Engineer: The target is a Prevotellaceae 2-amino-4-hydroxy-6-hydroxymethyldihydropteridine pyrophosphokinase: MDSSNQFLLLSLGTNNEQVKHMDDAQKYIDQAFTNVRYSKCIWTAPVGGGTNLYLNRLAVTSTALSYDKVVEITKDIERRLGRMAEDKRRHRVPIDIDVLQLGQSVYHDKDWQRQYVKQLLSDIGL

The starting binder is a nanobody: QVQLVESGGGLVQAGGSLRLSCAASGSTFSGFRMGWYRQAPGKQRELVAAIIALVFKKYADSVKGRFTLSRDNAKNTVYLQMNSLKPEDTAVYYCNVDNFRNYWGQGTQVTVSS

Predicted complex (target, then binder):
Amino acid sequence: MDSSNQFLLLSLGTNNEQVKHMDDAQKYIDQAFTNVRYSKCIWTAPVGGGTNLYLNRLAVTSTALSYDKVVEITKDIERRLGRMAEDKRRHRVPIDIDVLQLGQSVYHDKDWQRQYVKQLLSDIGL
Amino acid sequence: QVQLVESGGGLVQAGGSLRLSCAASGSTFSGFRMGWYRQAPGKQRELVAAIIALVFKKYADSVKGRFTLSRDNAKNTVYLQMNSLKPEDTAVYYCNVDNFRNYWGQGTQVTVSS
Repeated sequence: MDSSNQFLLLSLGTNNEQVKHMDDAQKYIDQAFTNVRYSKCIWTAPVGGGTNLYLNRLAVTSTALSYDKVVEITKDIERRLGRMAEDKRRHRVPIDIDVLQLGQSVYHDKDWQRQYVKQLLSDIGL
Repeated sequence: QVQLVESGGGLVQAGGSLRLSCAASGSTFSGFRMGWYRQAPGKQRELVAAIIALVFKKYADSVKGRFTLSRDNAKNTVYLQMNSLKPEDTAVYYCNVDNFRNYWGQGTQVTVSS
């Protein structure tokens, strides 16, 4: 990585075939970014009254890409995992990948307030 | 090359305060983990405090409530305010930056006398 790279923090969440989709998402992220460091996974309560638990993980890497390019990559990964023929439940979340921070820019401020984000940030710091 | 310069160590009486500074140069550290470790004689180096991303700070249990970590991104500098110092805080304090390679300062001695 050269000196122009910026810190990139991603939040990954899934409520459907959670271990498999998380592993698949990591493979795609590892192909798109270099030297990715991952937190442990944590199980969290369903959002919006659904019955499926979420599995959550943070990923940290560096990139010279713009926010828009990073989002293009994360949305492509979401599409690849969300297009499975067996996804019959409309509220299923095969994978969500959100940019929480790129360089000096912070995104999704409410997510930073969540306890699991705080816990996983502590874990990923090694 | 990345260069880390620590300052602010010294000798202080128990109950006193010190403020450590670590100025980083050479590479961008925006958002990367920066912080402080310490090593007492005969002990392993341990985390004291780190800032991860722009908003998250982590402290060792032994220093919570007494030490405060802050960052000045414009100066590429991290500060450790150490209050209510105890003799067990005596150690060499090292600045650390993790941008997927660990960079360490040379260390600054903090000695807390009873």

Where is the site?

Analyst: Numbering each chain sequentially, it spans target strands around Phe7, Val60 and Gln101, helical residues including Trp112 and Leu121, and nearby loops. All structures and binding outcomes here are computed, not measured. Each mutant is compared with the parent sequence, the best binder so far.

Engineer: The starting binder has no reliable pose, so its contacts are unknown. Are L54S and V55D in CDR2 worth making?

Analyst: Probably not; binding is predicted to fall. Both mutations remove hydrophobic side chains, but no pose emerges to explain the loss.

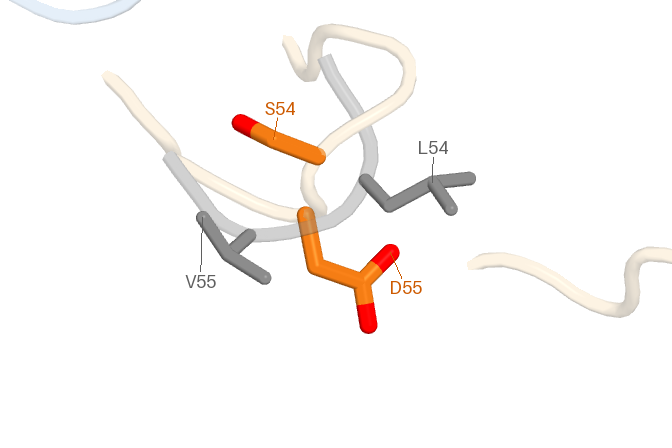
L54S and V55D, with old side chains gray and new ones orange; target residues, blue elsewhere, are too distant to draw. These views use one predicted model apiece and draw its polar contacts as dashes; a bond that most other predictions lack is treated as absent in the text.

Engineer: Will the target be bound less tightly after L54H and F56H, also in CDR2?

Analyst: Yes, less tightly, by prediction. Placement stays uncertain, though histidine may be too polar here.

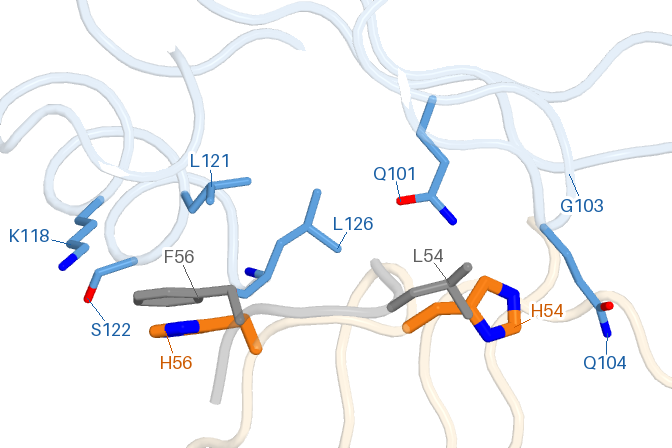
L54H and F56H near target Gln101, Gln104, Lys118 and Leu121.

Engineer: Would a mutant with L54S and V55T lose grip?

Analyst: Yes, its predicted grip loosens, again without a dependable pose. This pair adds no charge, so lost hydrophobicity may be the common problem.

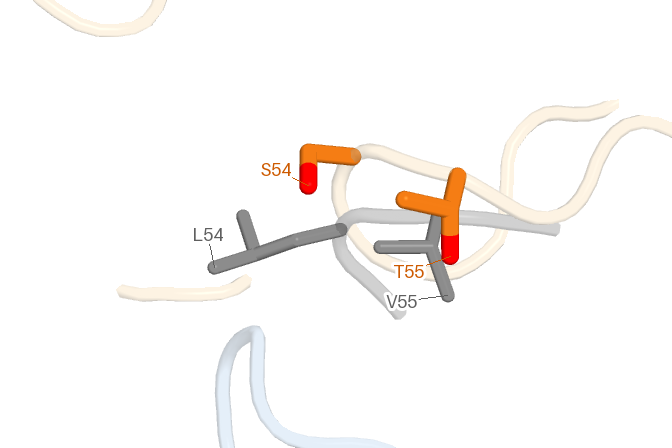
L54S and V55T, with no target residue close enough to draw.

Engineer: In CDR1, is S27V with F32G favourable?

Analyst: No, it is predicted to be unfavourable. Docking remains unresolved, leaving the cause unclear.

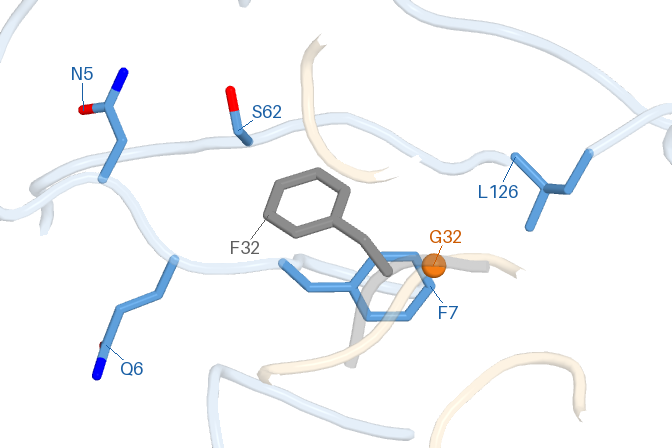
F32G near target Asn5, Gln6 and Phe7.

Engineer: Are S27Q and F29S in that loop worth trying?

Analyst: Probably, yes. A gain in binding is predicted, and both enter the parent sequence. A pose emerges in which Ser29 grazes target Asn5 and Gln27 makes no lasting contact. Removing the bulky ring may let the loop settle.

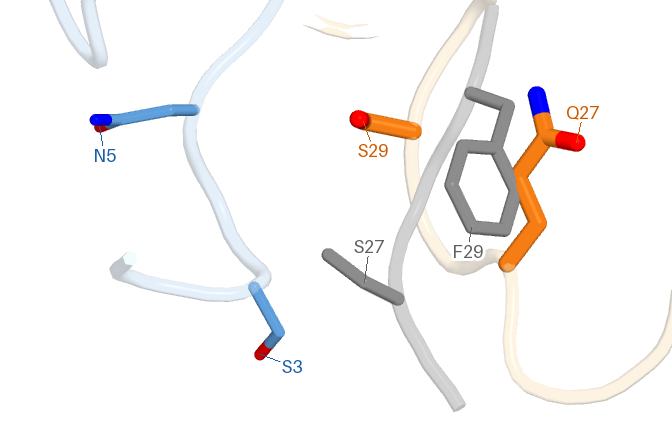
S27Q and F29S near target Ser3 and Asn5.

Engineer: Binder Gln27 has no stable partner, then. Is binding weaker after Q27R?

Analyst: No, it is predicted to be tighter, and the mutation is kept. Arginine finds no stable partner either, so contacts don't explain the gain.

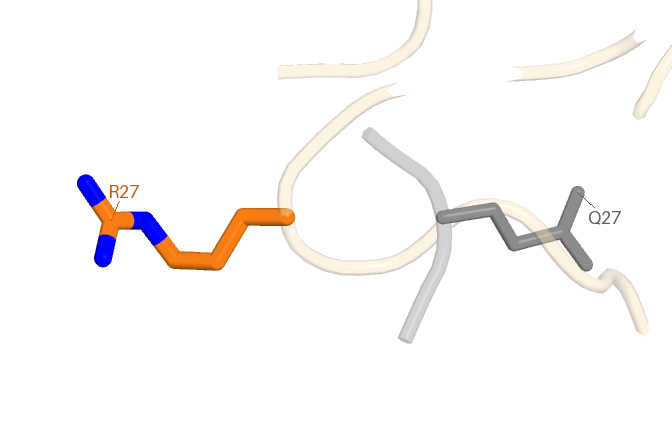
Q27R, with no target residue within drawing range.

Engineer: CDR1's Arg33 hydrogen-bonds to the target's Gly125 backbone, and CDR2's Ile52 rests against Gly125 and Leu126. Would R33Y with I52L lose grip?

Analyst: Yes, the modelled grip loosens greatly, and the pose becomes unreliable. Either mutation could disturb the hold on that patch.

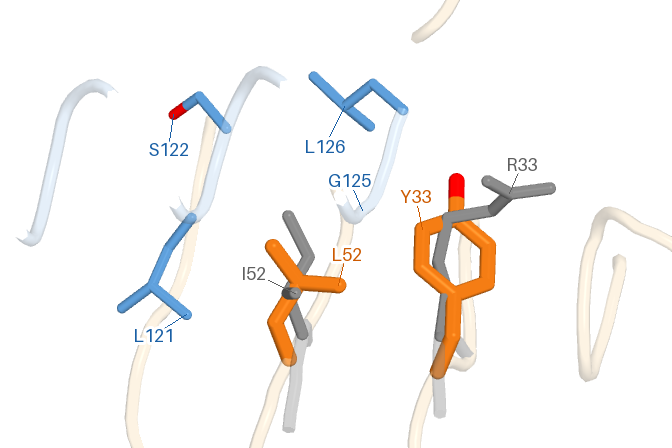
R33Y and I52L overlaid on the earlier pose, near target Gly125 and Leu126.

Engineer: Binder Leu54 lies against target Gln101, Gln104 and Val106, its backbone bonding to Gln101. Is L54W favourable alongside R33N at the Gly125 contact?

Analyst: No, strongly unfavourable in the prediction, with no trustworthy pose. Tryptophan may crowd its neighbours, or asparagine may lack reach.

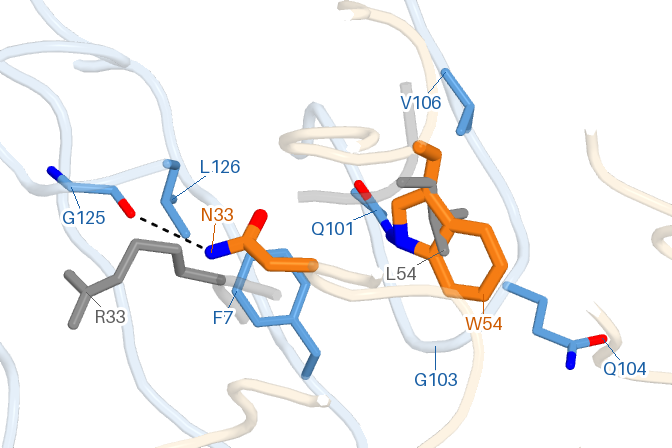
L54W and R33N near target Gln101, Val106 and Gly125.

Engineer: CDR1's Gly31 grazes target Phe7, while binder Phe56 covers target Lys118, Leu121 and Ser122. Are G31F and F56L worthwhile?

Analyst: Probably not; binding is expected to fall. Phe31 still only grazes Phe7, and Leu56 loses Ser122, although binder Ser30 gains a hydrogen bond to Phe7's backbone. Leucine may cover the helix less well.

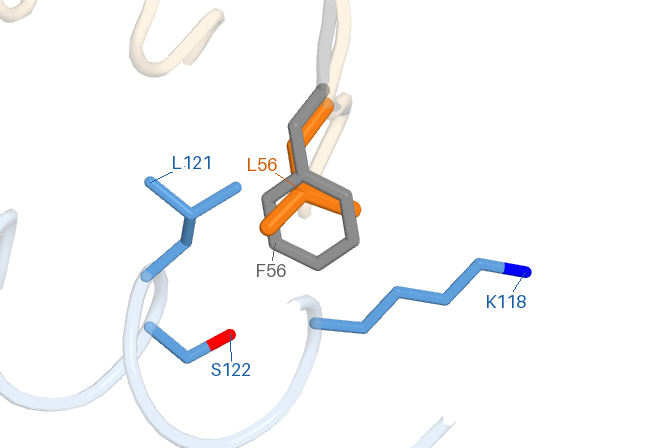
F56L beside target Lys118, Leu121 and Ser122.

Engineer: Does G31D alone, at that light contact with target Phe7, weaken binding?

Analyst: Yes, predicted binding is far weaker. Asp31 merely brushes Phe7, though binder Ala53 now packs there. A carboxylate may be costly beside that nonpolar ring.

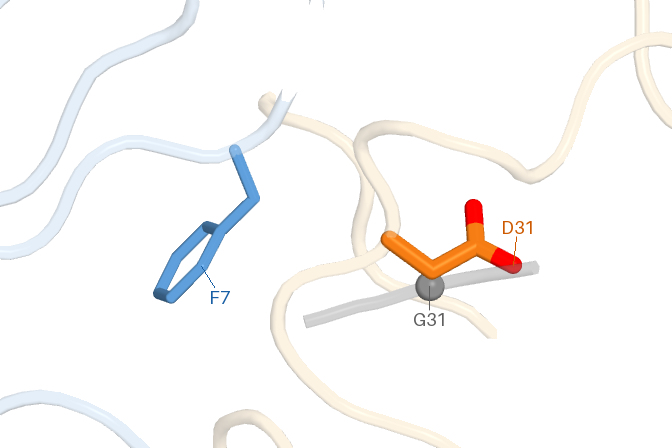
G31D beside target Phe7.

Engineer: Binder Ser29 currently lacks a steady partner, and Gly31 skims target Phe7. Would S29F with G31F lose grip?

Analyst: Yes, the computed grip loosens sharply, leaving no credible pose. The added rings may overcrowd CDR1.

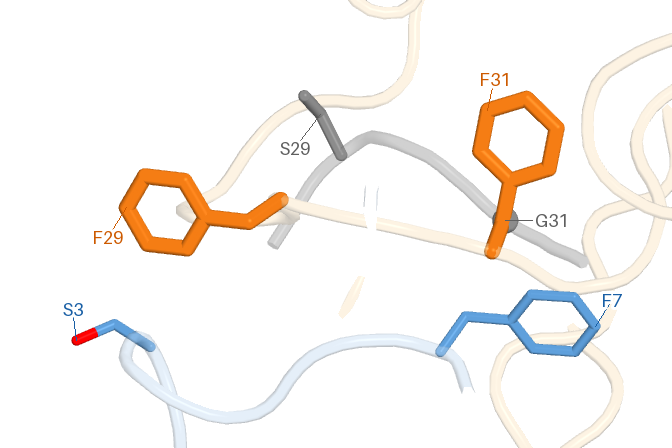
S29F and G31F near target Ser3 and Phe7.

Engineer: Are R33M and I52T favourable, where the binder holds target Gly125 and Leu126?

Analyst: No, they are predicted to be very unfavourable, and docking becomes uncertain. Methionine cannot donate arginine's hydrogen bond and threonine offers less nonpolar surface; either could matter.

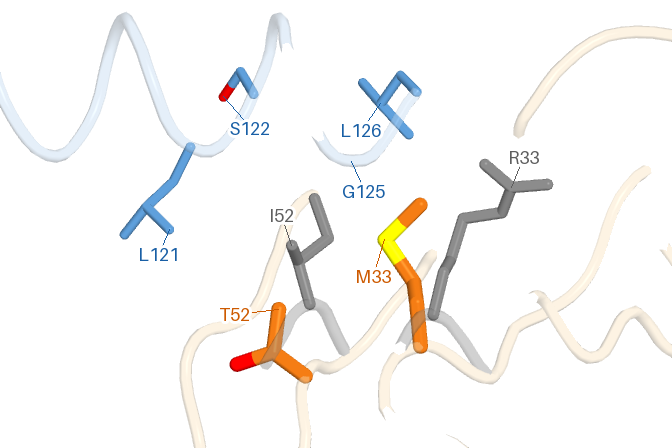
R33M and I52T overlaid on the earlier pose, near target Gly125 and Leu126.

Engineer: Consider G31I, at the glancing contact with target Phe7, plus L54I, against target Gln101, Gln104 and Val106. Worth it?

Analyst: Probably, yes. Binding is predicted to improve, and both join the parent sequence. Their own contacts persist, while binder Ser29 gains packing against target Gln6 and a backbone-to-backbone hydrogen bond with Phe7. Binder Ala53 also meets Phe7. Beta-branched side chains may steady the loops, but neither mutation can take sole credit.

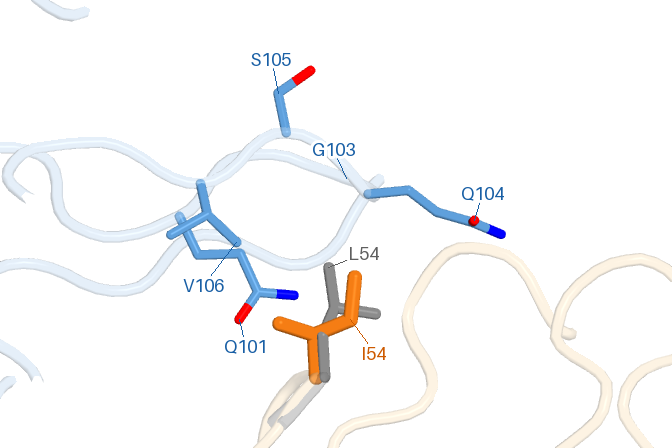
L54I beside target Gln101, Gln104 and Val106.

Engineer: Binder Arg33 bonds to the target's Gly125 backbone, and CDR2's Ala53 nestles against target Phe7 and Trp112. Is the target held less tightly after R33S and A53V?

Analyst: Yes, far less tightly in the model, and no reliable pose remains. Serine may be too short to reach Gly125, or valine may crowd the two aromatic rings.

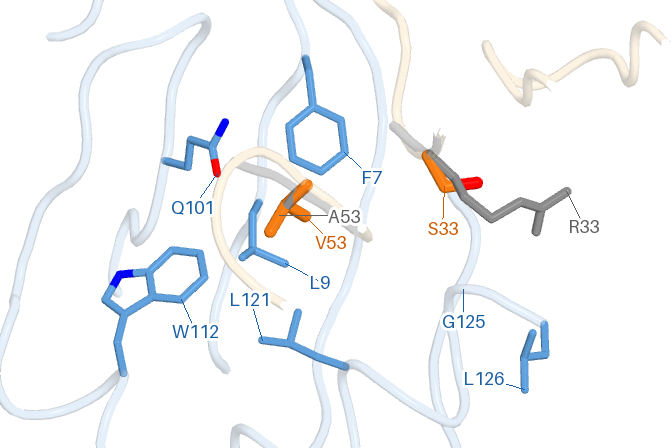
R33S and A53V near target Phe7, Trp112 and Gly125.

Engineer: Would a mutant with only R33Q, at that same bond to target Gly125, lose grip?

Analyst: Yes, its grip is expected to loosen. Gln33 contacts target Gly125 and Leu126 but bonds to Leu126's backbone instead. Binder Ile52 loses Leu126 and Ser29 loses target Gln6, despite new hydrogen bonds to target Asn5 and Ser122. Arginine's reach may preserve better seating.

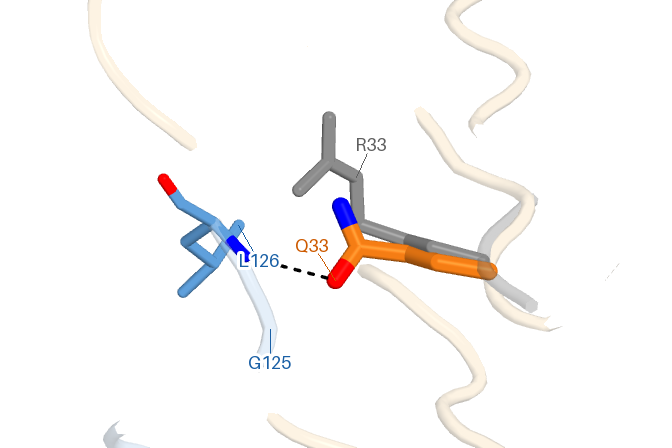
R33Q beside target Gly125 and Leu126.

Engineer: Binder Ile52 touches target Leu121, Gly125 and Leu126; Ile54 touches target Gln101, Gln104 and Val106. Is I52F with I54V favourable?

Analyst: No, a large loss is predicted. Phe52 retains only Gly125, and Val54 loses Gln104. Poorer packing probably outweighs new hydrogen bonds to target Asn5 and Ser122.

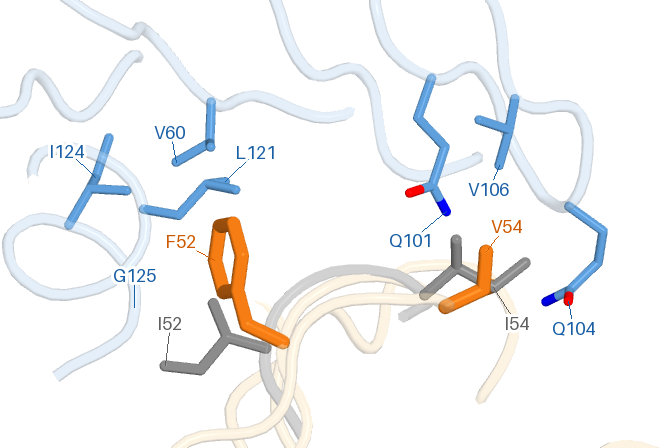
I52F and I54V near target Gln101, Gln104, Leu121 and Gly125.

Engineer: CDR3's Phe100 sits against target Phe7, Val60, Thr61 and Ser62. Is F100W worthwhile with I54T at the Gln101 patch?

Analyst: Probably not; predicted binding falls steeply. Thr54 hydrogen-bonds to Gln101 but loses its packing. Trp100 gives up Ser62 and reaches target Asn35, bonding to its backbone. These polar contacts seem poor compensation for lost fit.

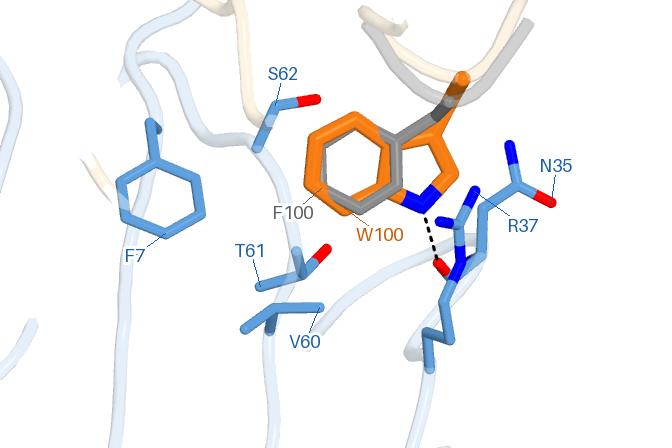
F100W near target Phe7, Asn35, Val60 and Ser62.

Engineer: Is binding weaker if F100W, at that same strand surface, accompanies I52L, where the binder meets target Leu121, Gly125 and Leu126?

Analyst: Yes, much weaker, by prediction. Leu52 loses Leu126, Trp100 again trades Ser62 for the Asn35 bond, and binder Ile54 loses its bond to Gln101. Tryptophan may shift the binder, but its effect isn't isolated.

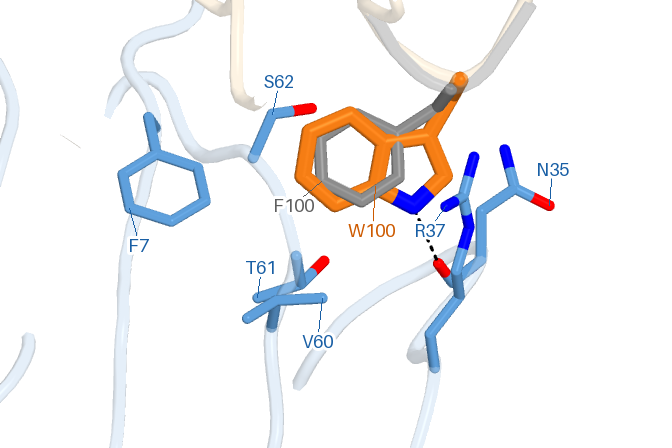
F100W amid target Phe7, Asn35, Thr61 and Ser62.

Engineer: Binder Ser29 rests against target Gln6 and pairs backbones with Phe7. Would S29F lose grip?

Analyst: Yes, its predicted grip loosens greatly. The backbone bond survives but the Gln6 packing disappears, suggesting that a small residue fits this strand better.

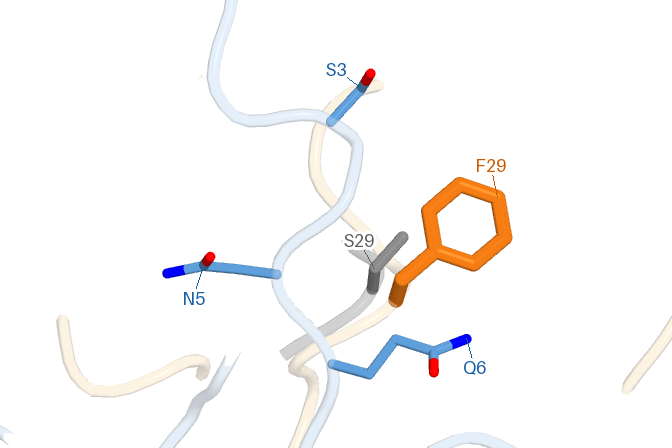
S29F near target Ser3, Asn5 and Gln6.

Engineer: Which design is best overall?

Analyst: The one carrying S27R, F29S, G31I and L54I: QVQLVESGGGLVQAGGSLRLSCAASGRTSSIFRMGWYRQAPGKQRELVAAIIAIVFKKYADSVKGRFTLSRDNAKNTVYLQMNSLKPEDTAVYYCNVDNFRNYWGQGTQVTVSS

It is predicted to bind far better than the start, with moderate confidence in the interface.

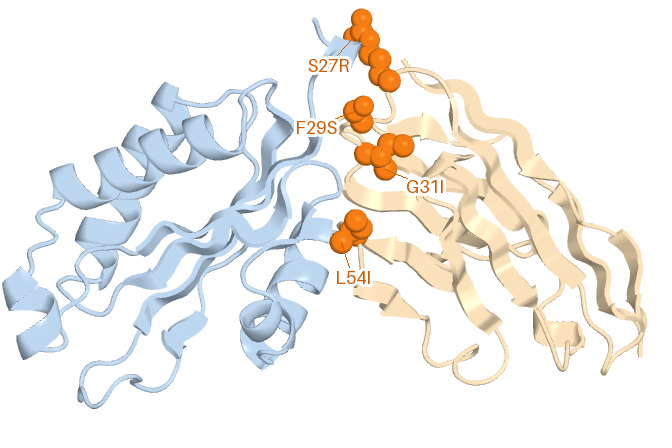
The final complex, target pale blue and binder pale orange, with mutated side chains as orange spheres.

Engineer: What does this target want from a binder?

Analyst: The predictions favor closely fitted hydrophobic side chains supported by backbone hydrogen bonds. In CDR2, that means Ile52 against target Leu121, Gly125 and Leu126, Ile54 against the Gln101 patch, and aromatic Phe56 across the helix. Binder Ala53 and Val55 meet target Trp112, while binder Phe32, Ala53 and Phe100 gather around target Phe7.

They also favor small Ser29 beside the target strand, long Arg33 reaching the Gly125 backbone, and binder Arg27 for unexplained reasons. Binder Asp98 forms a salt bridge with target Arg37, and binder Leu47 and Lys58 touch target Leu126, though no mutant tests these.

On the binder, they disfavor phenylalanine at 29, aspartate at 31 and replacing Arg33. Polar substitutions at 54 to 56, replacements for Ile52 and tryptophan at 100 also look risky, but that evidence comes only from paired mutations.